The target is a histidine phosphatase family protein from Hyphomicrobiales.

Target sequence: MAVVYFVTHPEVVIDPAVPVPDWGLSEKGKARLEAFCTRPELARVTDVFVSDERKAKDCAMLLQAVRGLSFTVDHRLGENDRSSTGYVAPPRFWEIVDEFFAKPTESTSGWERAIDAQMRIRSAVADCIAARTGSGDLIIFAHGGVGALLLSSLTSQPISRGTDQPINGGGCYFTFDSDSMALLSGWSDIVP

Starting minibinder sequence: HEQTREELREELLELVAYFREQVEEAPDPRDRRRARALARDVKEAIEREDPEELEEAEERVQEIFDDPDFSDQELDYVFQSLLIEVGKYREALT

Predicted starting complex, target first:
């Protein structure tokens, strides 16, 4: 049995001139992620998987710098595809997010449907677990939207915003058992 | 289609109203006071359509955002959005 840490990237630098997947961690986000990487329980981690988005790869590179762990990139770990809108200011951004979760079988503003993103993240996570080469724990660096969808699936709840991470800018994680897929701990701040 | 000046103004006012709502959930009362004062100043600068007041408001948004004693992570996206949208509107007025 291995513990899977599903970790969302922390704060990013918003840049409307750059595609959203190319946004990187802010200095605040880097500092929070670095603090997380020094946690003593992470000494048991032997495998790291990460989405191909810049903000998530920044997380994996910081962990590599702190603990020497290599990582495997898997683009299927990406956020629900929001490329149709790019940057959107609040509150409109959150209105779209609410509709995305409320109507999971419809494409909201051209976004990937929640039901499709859920199936994708479930499959990607299962494949990461199957591809594990170490005997310890796993970290998956990914995103809040797909994290909420995965958590709904793990807890047998319908898709809703009720399983969304508690910090809108990210930097949260939950844990589950790699064999049973049973939730071990719900959402926590990477730096409590 | 690029946003009109009127569309930028309306989106910015909605963003400021949203910011005011989010401020009330901040746990530190000192952060709430500072953020309320900022929201009021930004709104007044928008209503006066004054680029110099908008620039001053941007500077104050930046000062609070950069303050190491300001700890509310929930406002990070909103602060960055304020800087972006105030800047867009200020440029549209000039």
């Amino acid at each position: 049995m291995a513990v899977v840490y599903f970790v969302t990237h922390p704060e990013v630098v918003i840049d409307p001139a750059v595609p959203v997947p190319d946004w990187g961690l802010s200095e605040k986000g880097k500092a929070r992620l670095e603090a997380f990487c020094t946690r003593p329980e992470l000494a048991r981690v032997t495998d790291v998987f990460v989405s191909d988005e810049r903000k998530a790869k920044d997380c994996a590179m910081l962990l590599q710098a702190v603990r020497g762990l290599s990582f495997t990139v898997d683009h299927r770990l990406g956020e629900n595809d929001r490329s149709s809108t790019g940057y959107v200011a609040p509150p409109r951004f959150w209105e779209i997010v609410d509709e995305f979760f409320a109507k999971p079988t419809e494409s909201t503003s051209g976004w990937e449907r929640a039901i499709d993103a859920q199936m994708r993240i479930r499959s990607a996570v299962a494949d990461c677990i199957a591809a594990r080469t170490g005997s310890g724990d796993l970290i998956i660096f990914a995103h809040g939207g797909v994290g909420a969808l995965l958590l709904s699936s793990l807890t047998s709840q319908p898709i809703s915003r009720g399983t969304d991470q508690p910090i809108n800018g990210g930097g949260c994680y939950f844990t589950f058992d790699s064999d049973s897929m049973a939730l071990l701990s719900g959402w926590s701040d990477i730096v409590p | 289609h690029e946003q009109t000046r009127e569309e930028l103004r309306e989106e910015l006012l909605e963003l400021v109203a949203y910011f005011r709502e989010q401020v009330e959930e901040a746990p530190d009362p000192r952060d709430r006071r500072r953020a309320r004062a900022l929201a009021r100043d930004v709104k007044e600068a928008i209503e006066r359509e004054d680029p110099e007041e908008l620039e001053e408001a941007e500077e104050r948004v930046q000062e609070i955002f950069d303050d190491p004693d300001f700890s509310d992570q929930e406002l990070d996206y909103v602060f960055q959005s304020l800087l972006i949208e105030v800047g867009k509107y200020r440029e549209a007025l000039t």

All structures and binding effects described here are predicted by computation, and none has been measured in the laboratory.

## Trial 1: L15W

Following L15W, the complex is predicted to be far less stable, and the starting design remains the baseline. L15, in the binder's first helix, rests against target P90. The variant cannot be placed reliably on the target, perhaps because tryptophan is too bulky for the space leucine occupies.

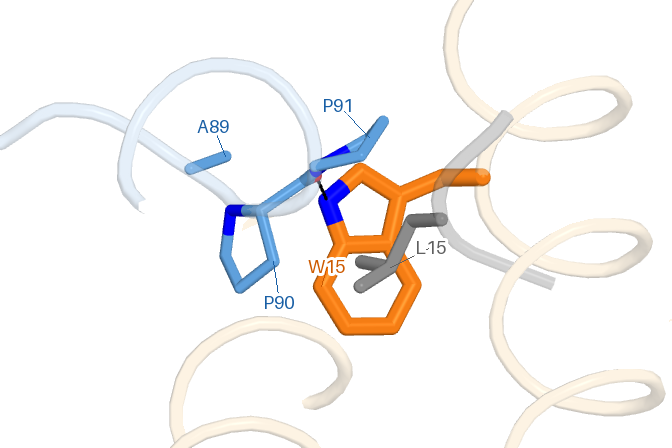
L15W near target A89, P90 and P91, with the old side chain in gray, the new one in orange and target residues in blue. Here and below, any dashes link polar atoms that lie close in one sampled model; some don't hold up in repeat predictions, and the text doesn't count them.

## Trial 2: V78S

The V78S form is predicted to perform better and becomes the baseline. Valine and serine at this fourth-helix position both only graze target P90, but the neighboring binder residue Y77 gains packing against target Y87. The smaller side chain may allow that ring to settle more closely.

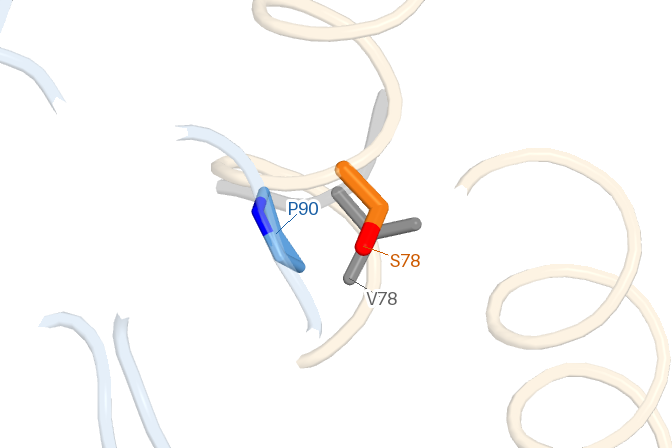
V78S beside target P90.

## Trial 3: Y18F and F65A

Y18F with F65A gives a predicted loss of affinity, and neither is kept. Binder F18 preserves the tyrosine's packing on target P90, P91 and W94 but lacks the hydroxyl that hydrogen-bonded to W94. In the third helix, A65 retains a backbone hydrogen bond to target K28. Either the missing hydroxyl or the missing ring could be responsible.

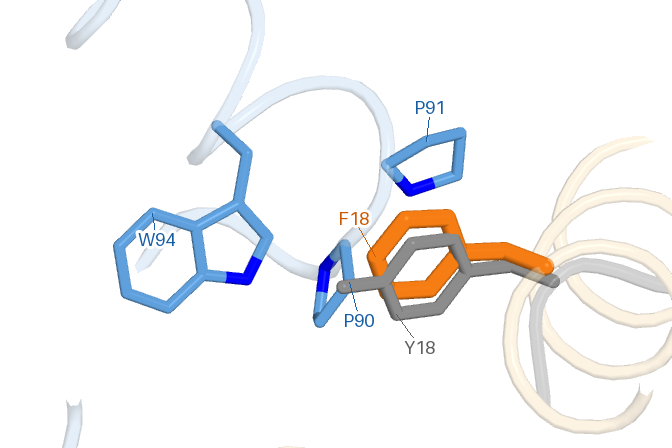
Y18F with target P90, P91 and W94.

## Trial 4: E11H and I84V

The variant carrying E11H and I84V is expected to lose much of its affinity, so the baseline stands. Binder position 11 has no lasting target contact in either form. In the fourth helix, I84 lies against target I14, P16 and Y87, whereas the shorter valine no longer reaches I14. Binder Y77 also loses target Y87. Looser hydrophobic packing is a plausible cause, although E11H may contribute.

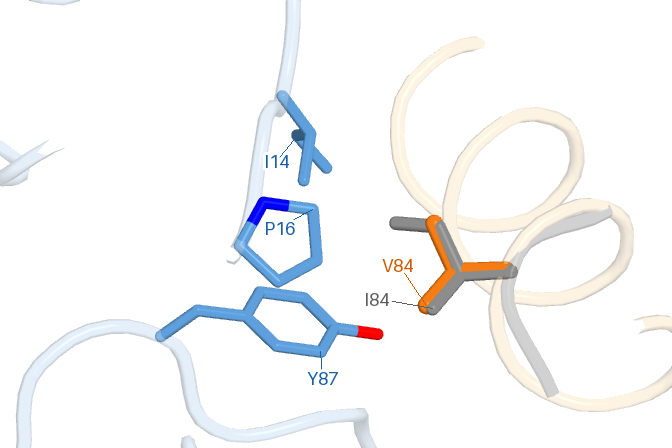
I84V with target I14, P16 and Y87.

## Trial 5: Y77L and I84V

With Y77L and I84V, modelled binding deteriorates sharply, and the pair is dropped. Binder Y77 packs against target I14, Y87, P90 and F93 and hydrogen-bonds to the V88 backbone. Leucine cannot form that bond and meets only target F93 and W94, while binder V84 retains only target Y87. Binder D76 also lies close to the like-charged target E11. Both mutations appear to weaken the hold on the target's loops.

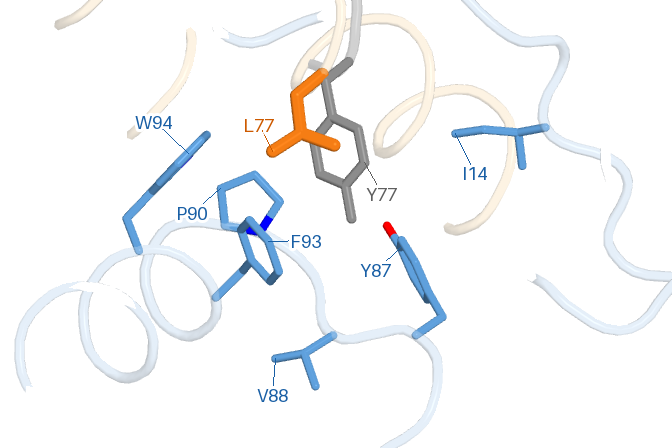
Y77L with target I14, Y87, V88, P90, F93 and W94.

## Trial 6: E11K, E14Q, Y77T and S81K

After E11K, E14Q, Y77T and S81K, the computed complex is far less stable, and the baseline is unchanged. No dependable binding arrangement emerges. In the baseline, binder E11 has no stable contact and E14 only brushes target P91, making the other two mutations likelier causes. Threonine removes the well-connected ring at 77, and a long, charged lysine replaces S81, which hydrogen-bonds to target Y87 and fits against P90.

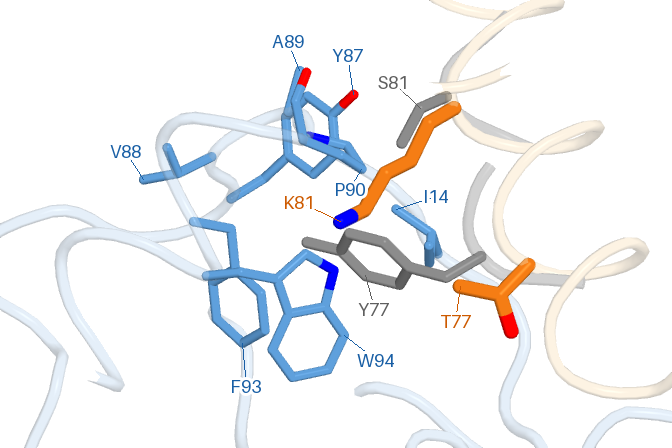
Y77T and S81K laid onto the earlier design's pose, near target I14, Y87, P90 and F93.

## Trial 7: E14P, F65Q, E74D and E85D

The form combining E14P, F65Q, E74D and E85D performs worse than the baseline in prediction and is set aside. Binder E74 packs on target I167 and forms hydrogen bonds with N168, including its backbone. The shorter aspartate keeps the backbone bond and packs on N168, but loses the other bond and I167. Binder D85 likewise retreats from target A89, and Y77 loses target Y87.

Binder P14 packs on target P91, though proline can disturb a helix, and the backbones of Q65 and F70 both bond to target K28. Shortening the two acids may matter, but these effects cannot be separated.

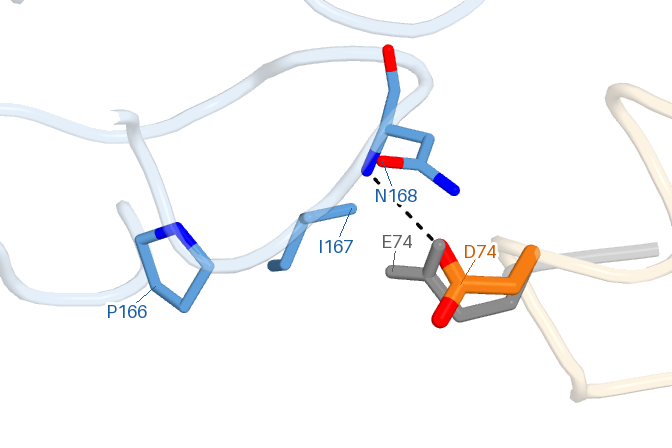
E74D with target P166, I167 and N168.

## Trial 8: L15R, E74F, D76H and Y77A

Together, L15R, E74F, D76H and Y77A give a large predicted drop in affinity and are discarded. The variant has no well-defined position on the target. Arginine brings charge to the nonpolar contact with target P90, phenylalanine cannot hydrogen-bond to target N168, histidine replaces the aspartate beside target E11, and alanine removes the ring that spans target I14, Y87, P90 and F93. Any of these could contribute.

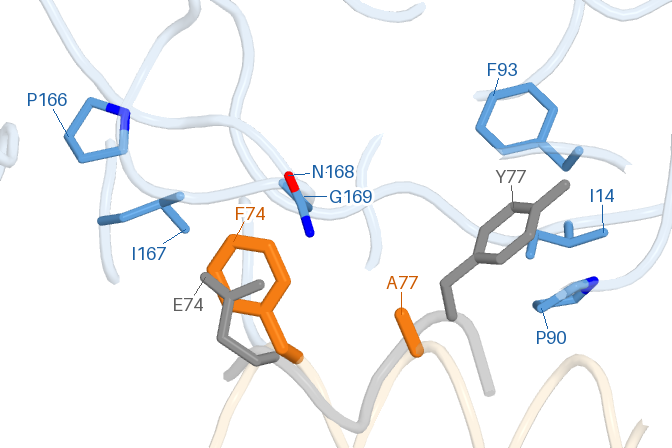
E74F and Y77A laid onto the earlier design's pose, near target I14, P90, F93, I167 and N168.

## Trial 9: E74F and D76L

The E74F and D76L variant is expected to bind far more weakly, leaving the baseline in place. Its placement is again uncertain, even with binder L15 and Y77 intact. Hydrophobic residues replace the two acids that meet target I167, N168 and E11, suggesting that at least one of these positions needs its polar side chain.

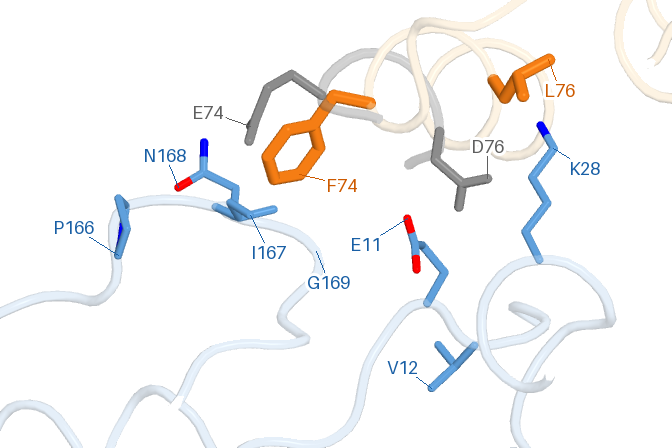
E74F and D76L laid onto the earlier design's pose, near target E11, K28, I167 and N168.

## Trial 10: H1S, Q3R, Y18F and Q73Y

With H1S, Q3R, Y18F and Q73Y, predicted binding improves, and all four enter the baseline. Binder positions 1 and 3, in the N-terminal loop, have no persistent target contact before or after. F18 again keeps its packing and gives up the hydrogen bond to target W94, so that bond appears dispensable here.

In the fourth helix, Q73 packs only on target R32, whereas tyrosine reaches target E11, R32 and I167 and hydrogen-bonds to D189. A ring with a polar tip suits such a mixed surface and is the likeliest source of the gain, though it is not tested alone.

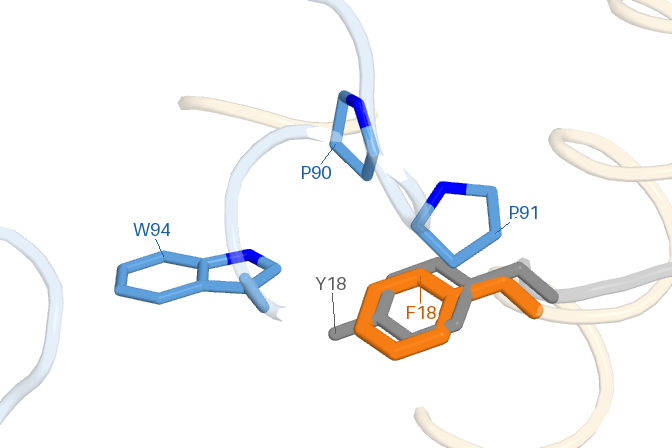
Y18F with target P90, P91 and W94.

## Trial 11: F18E and S78N

Following F18E and S78N, the modelled complex is much less stable, and neither mutation is retained. Binder E18 holds only target P91, losing P90 and W94, while N78 makes only glancing contact with those two residues. A carboxylate is probably a poor substitute for an aromatic ring against two prolines and a tryptophan.

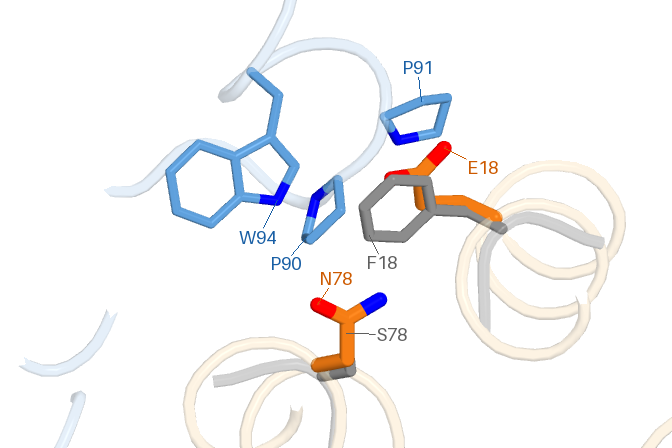
F18E and S78N with target P90, P91 and W94.

## Trial 12: F18L and D76G

The form with F18L and D76G is predicted to perform far worse than the baseline, which is retained. No reliable complex is obtained. Leucine offers less flat surface than phenylalanine to target P90, P91 and W94. Glycine may loosen the fourth helix, and it removes an aspartate that, in this baseline, packs on target E11 and forms a salt bridge with K28. Either change could suffice.

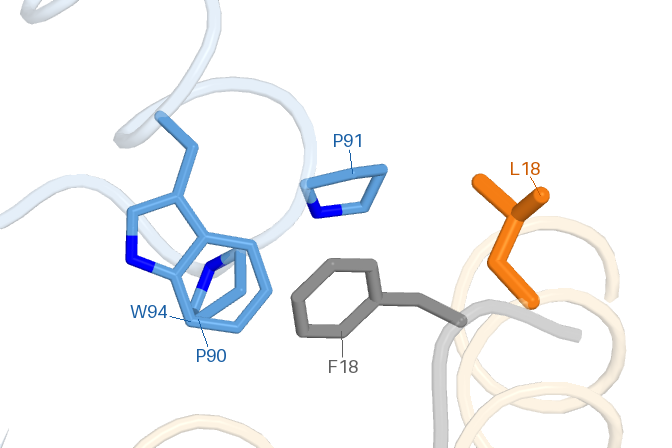
F18L with target P90, P91 and W94.

## Trial 13: S81L

S81L alone produces a large predicted loss of affinity and is not adopted. Leucine packs on target I14 and P90 but forfeits the serine's hydrogen bond to Y87. Elsewhere, binder F18 loses target P90 and P91, and D76 loses target E11. Binder D67 and D76 make new contacts with target K28, and Y77 with target G169. The larger side chain seems to displace the binder, suggesting that position 81 should be small and polar.

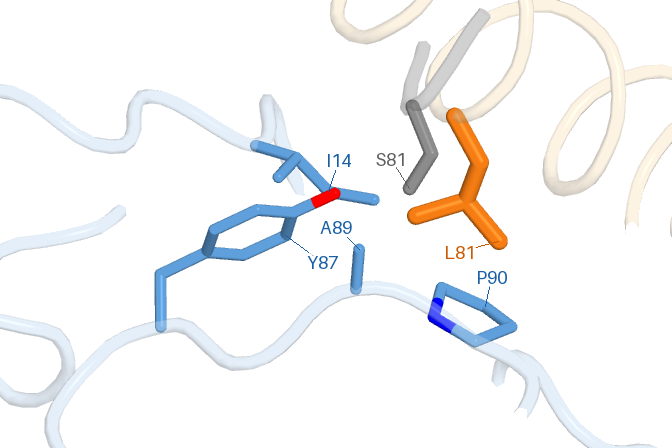
S81L with target I14, Y87, A89 and P90.

## Trial 14: Q80M

The Q80M variant is expected to lose affinity heavily, so glutamine stays. Binder Q80, in the fourth helix, hydrogen-bonds to the backbone of target V12 and I14. Methionine packs on target I14 and W23 but cannot replace those bonds. Binder Y77 and I84 both lose target I14, and D76 loses target E11. New packing by binder F65, Y77 and S81 apparently does not compensate for releasing the loop's backbone.

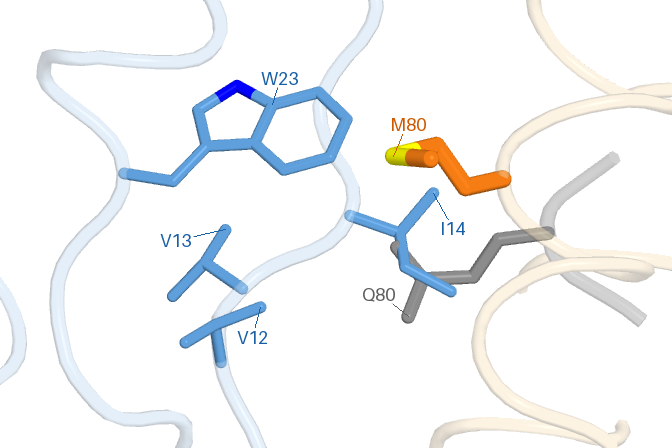
Q80M with target V12, V13, I14 and W23.

## Trial 15: F65Y and V86S

With F65Y and V86S, computed binding improves, and the pair is carried forward. Binder Y65 keeps the backbone hydrogen bond to target K28 and adds packing against that lysine, while position 86 makes no sustained target contact in either form. The added packing may explain the gain, although an indirect effect of V86S remains possible.

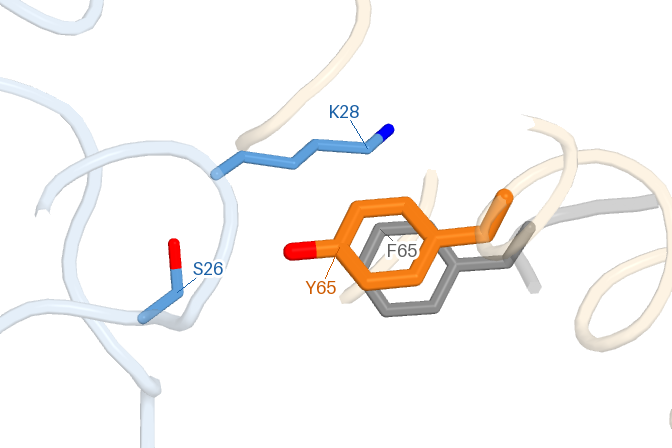
F65Y with target S26 and K28.

## Trial 16: D76H

Following D76H, the predicted complex is far less stable, and the baseline holds. Histidine keeps the packing on target E11 and adds a hydrogen bond to it, but the surrounding contacts shift. Binder E74 loses target I167 and the N168 backbone, and Y65 exchanges its bond to target K28 for one to the V12 backbone. Binder F70 picks up target K28, and Y77 gains target W94. The new bond seems to cost more in overall fit than it returns.

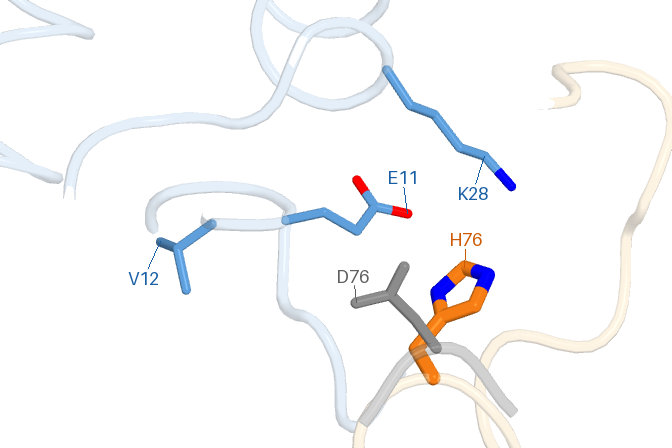
D76H with target E11, V12 and K28.

## Trial 17: L15Y

The L15Y form is predicted to perform far worse than the baseline and is not kept. Tyrosine still rests on target P90, but nearby binder F18 loses target W94. As with tryptophan, a large ring at position 15 probably crowds this part of the interface.

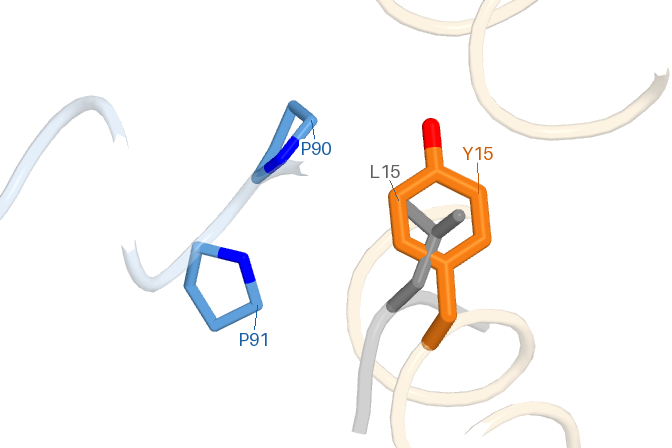
L15Y with target P90 and P91.

## The final design and the target's preferences

The best design is that of trial 15, which carries H1S, Q3R, Y18F, F65Y, Q73Y, V78S and V86S. It is predicted to bind far better than the starting design, and its interface is modelled with confidence.

Final sequence: SERTREELREELLELVAFFREQVEEAPDPRDRRRARALARDVKEAIEREDPEELEEAEERVQEIYDDPDFSDYELDYSFQSLLIESGKYREALT

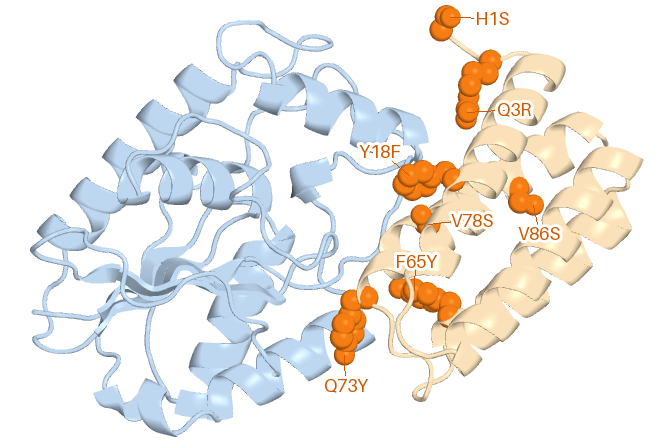
The final complex, with the target in pale blue, the binder in pale orange and side chains that differ from the start as orange spheres.

The predictions favor an interface carried mainly by the binder's fourth helix. There, Y77 and I84 supply packing around target I14 and Y87, with the tyrosine also bonding to the V88 backbone. Hydrogen bonds come from binder Q80 to the target's V12 and I14 backbone, from a small S81 to target Y87, and from E74 to target N168. Aspartate is preferred at binder position 76 and serine at 78.

In the first helix, the predictions favor leucine at 15 and an aromatic ring at 18 against the target's P90, P91 and W94 patch. Tyrosines at binder positions 65 and 73, against target K28 and against R32 and I167 respectively, accompany predicted gains, although neither is tested alone.

The clearest changes to avoid are large rings at binder position 15, histidine at 76, and hydrophobic replacements for Q80 or S81. Shortening binder residues 74, 77 or 84, or removing the ring at 18, also appears unfavorable, though that evidence comes only from combined mutations.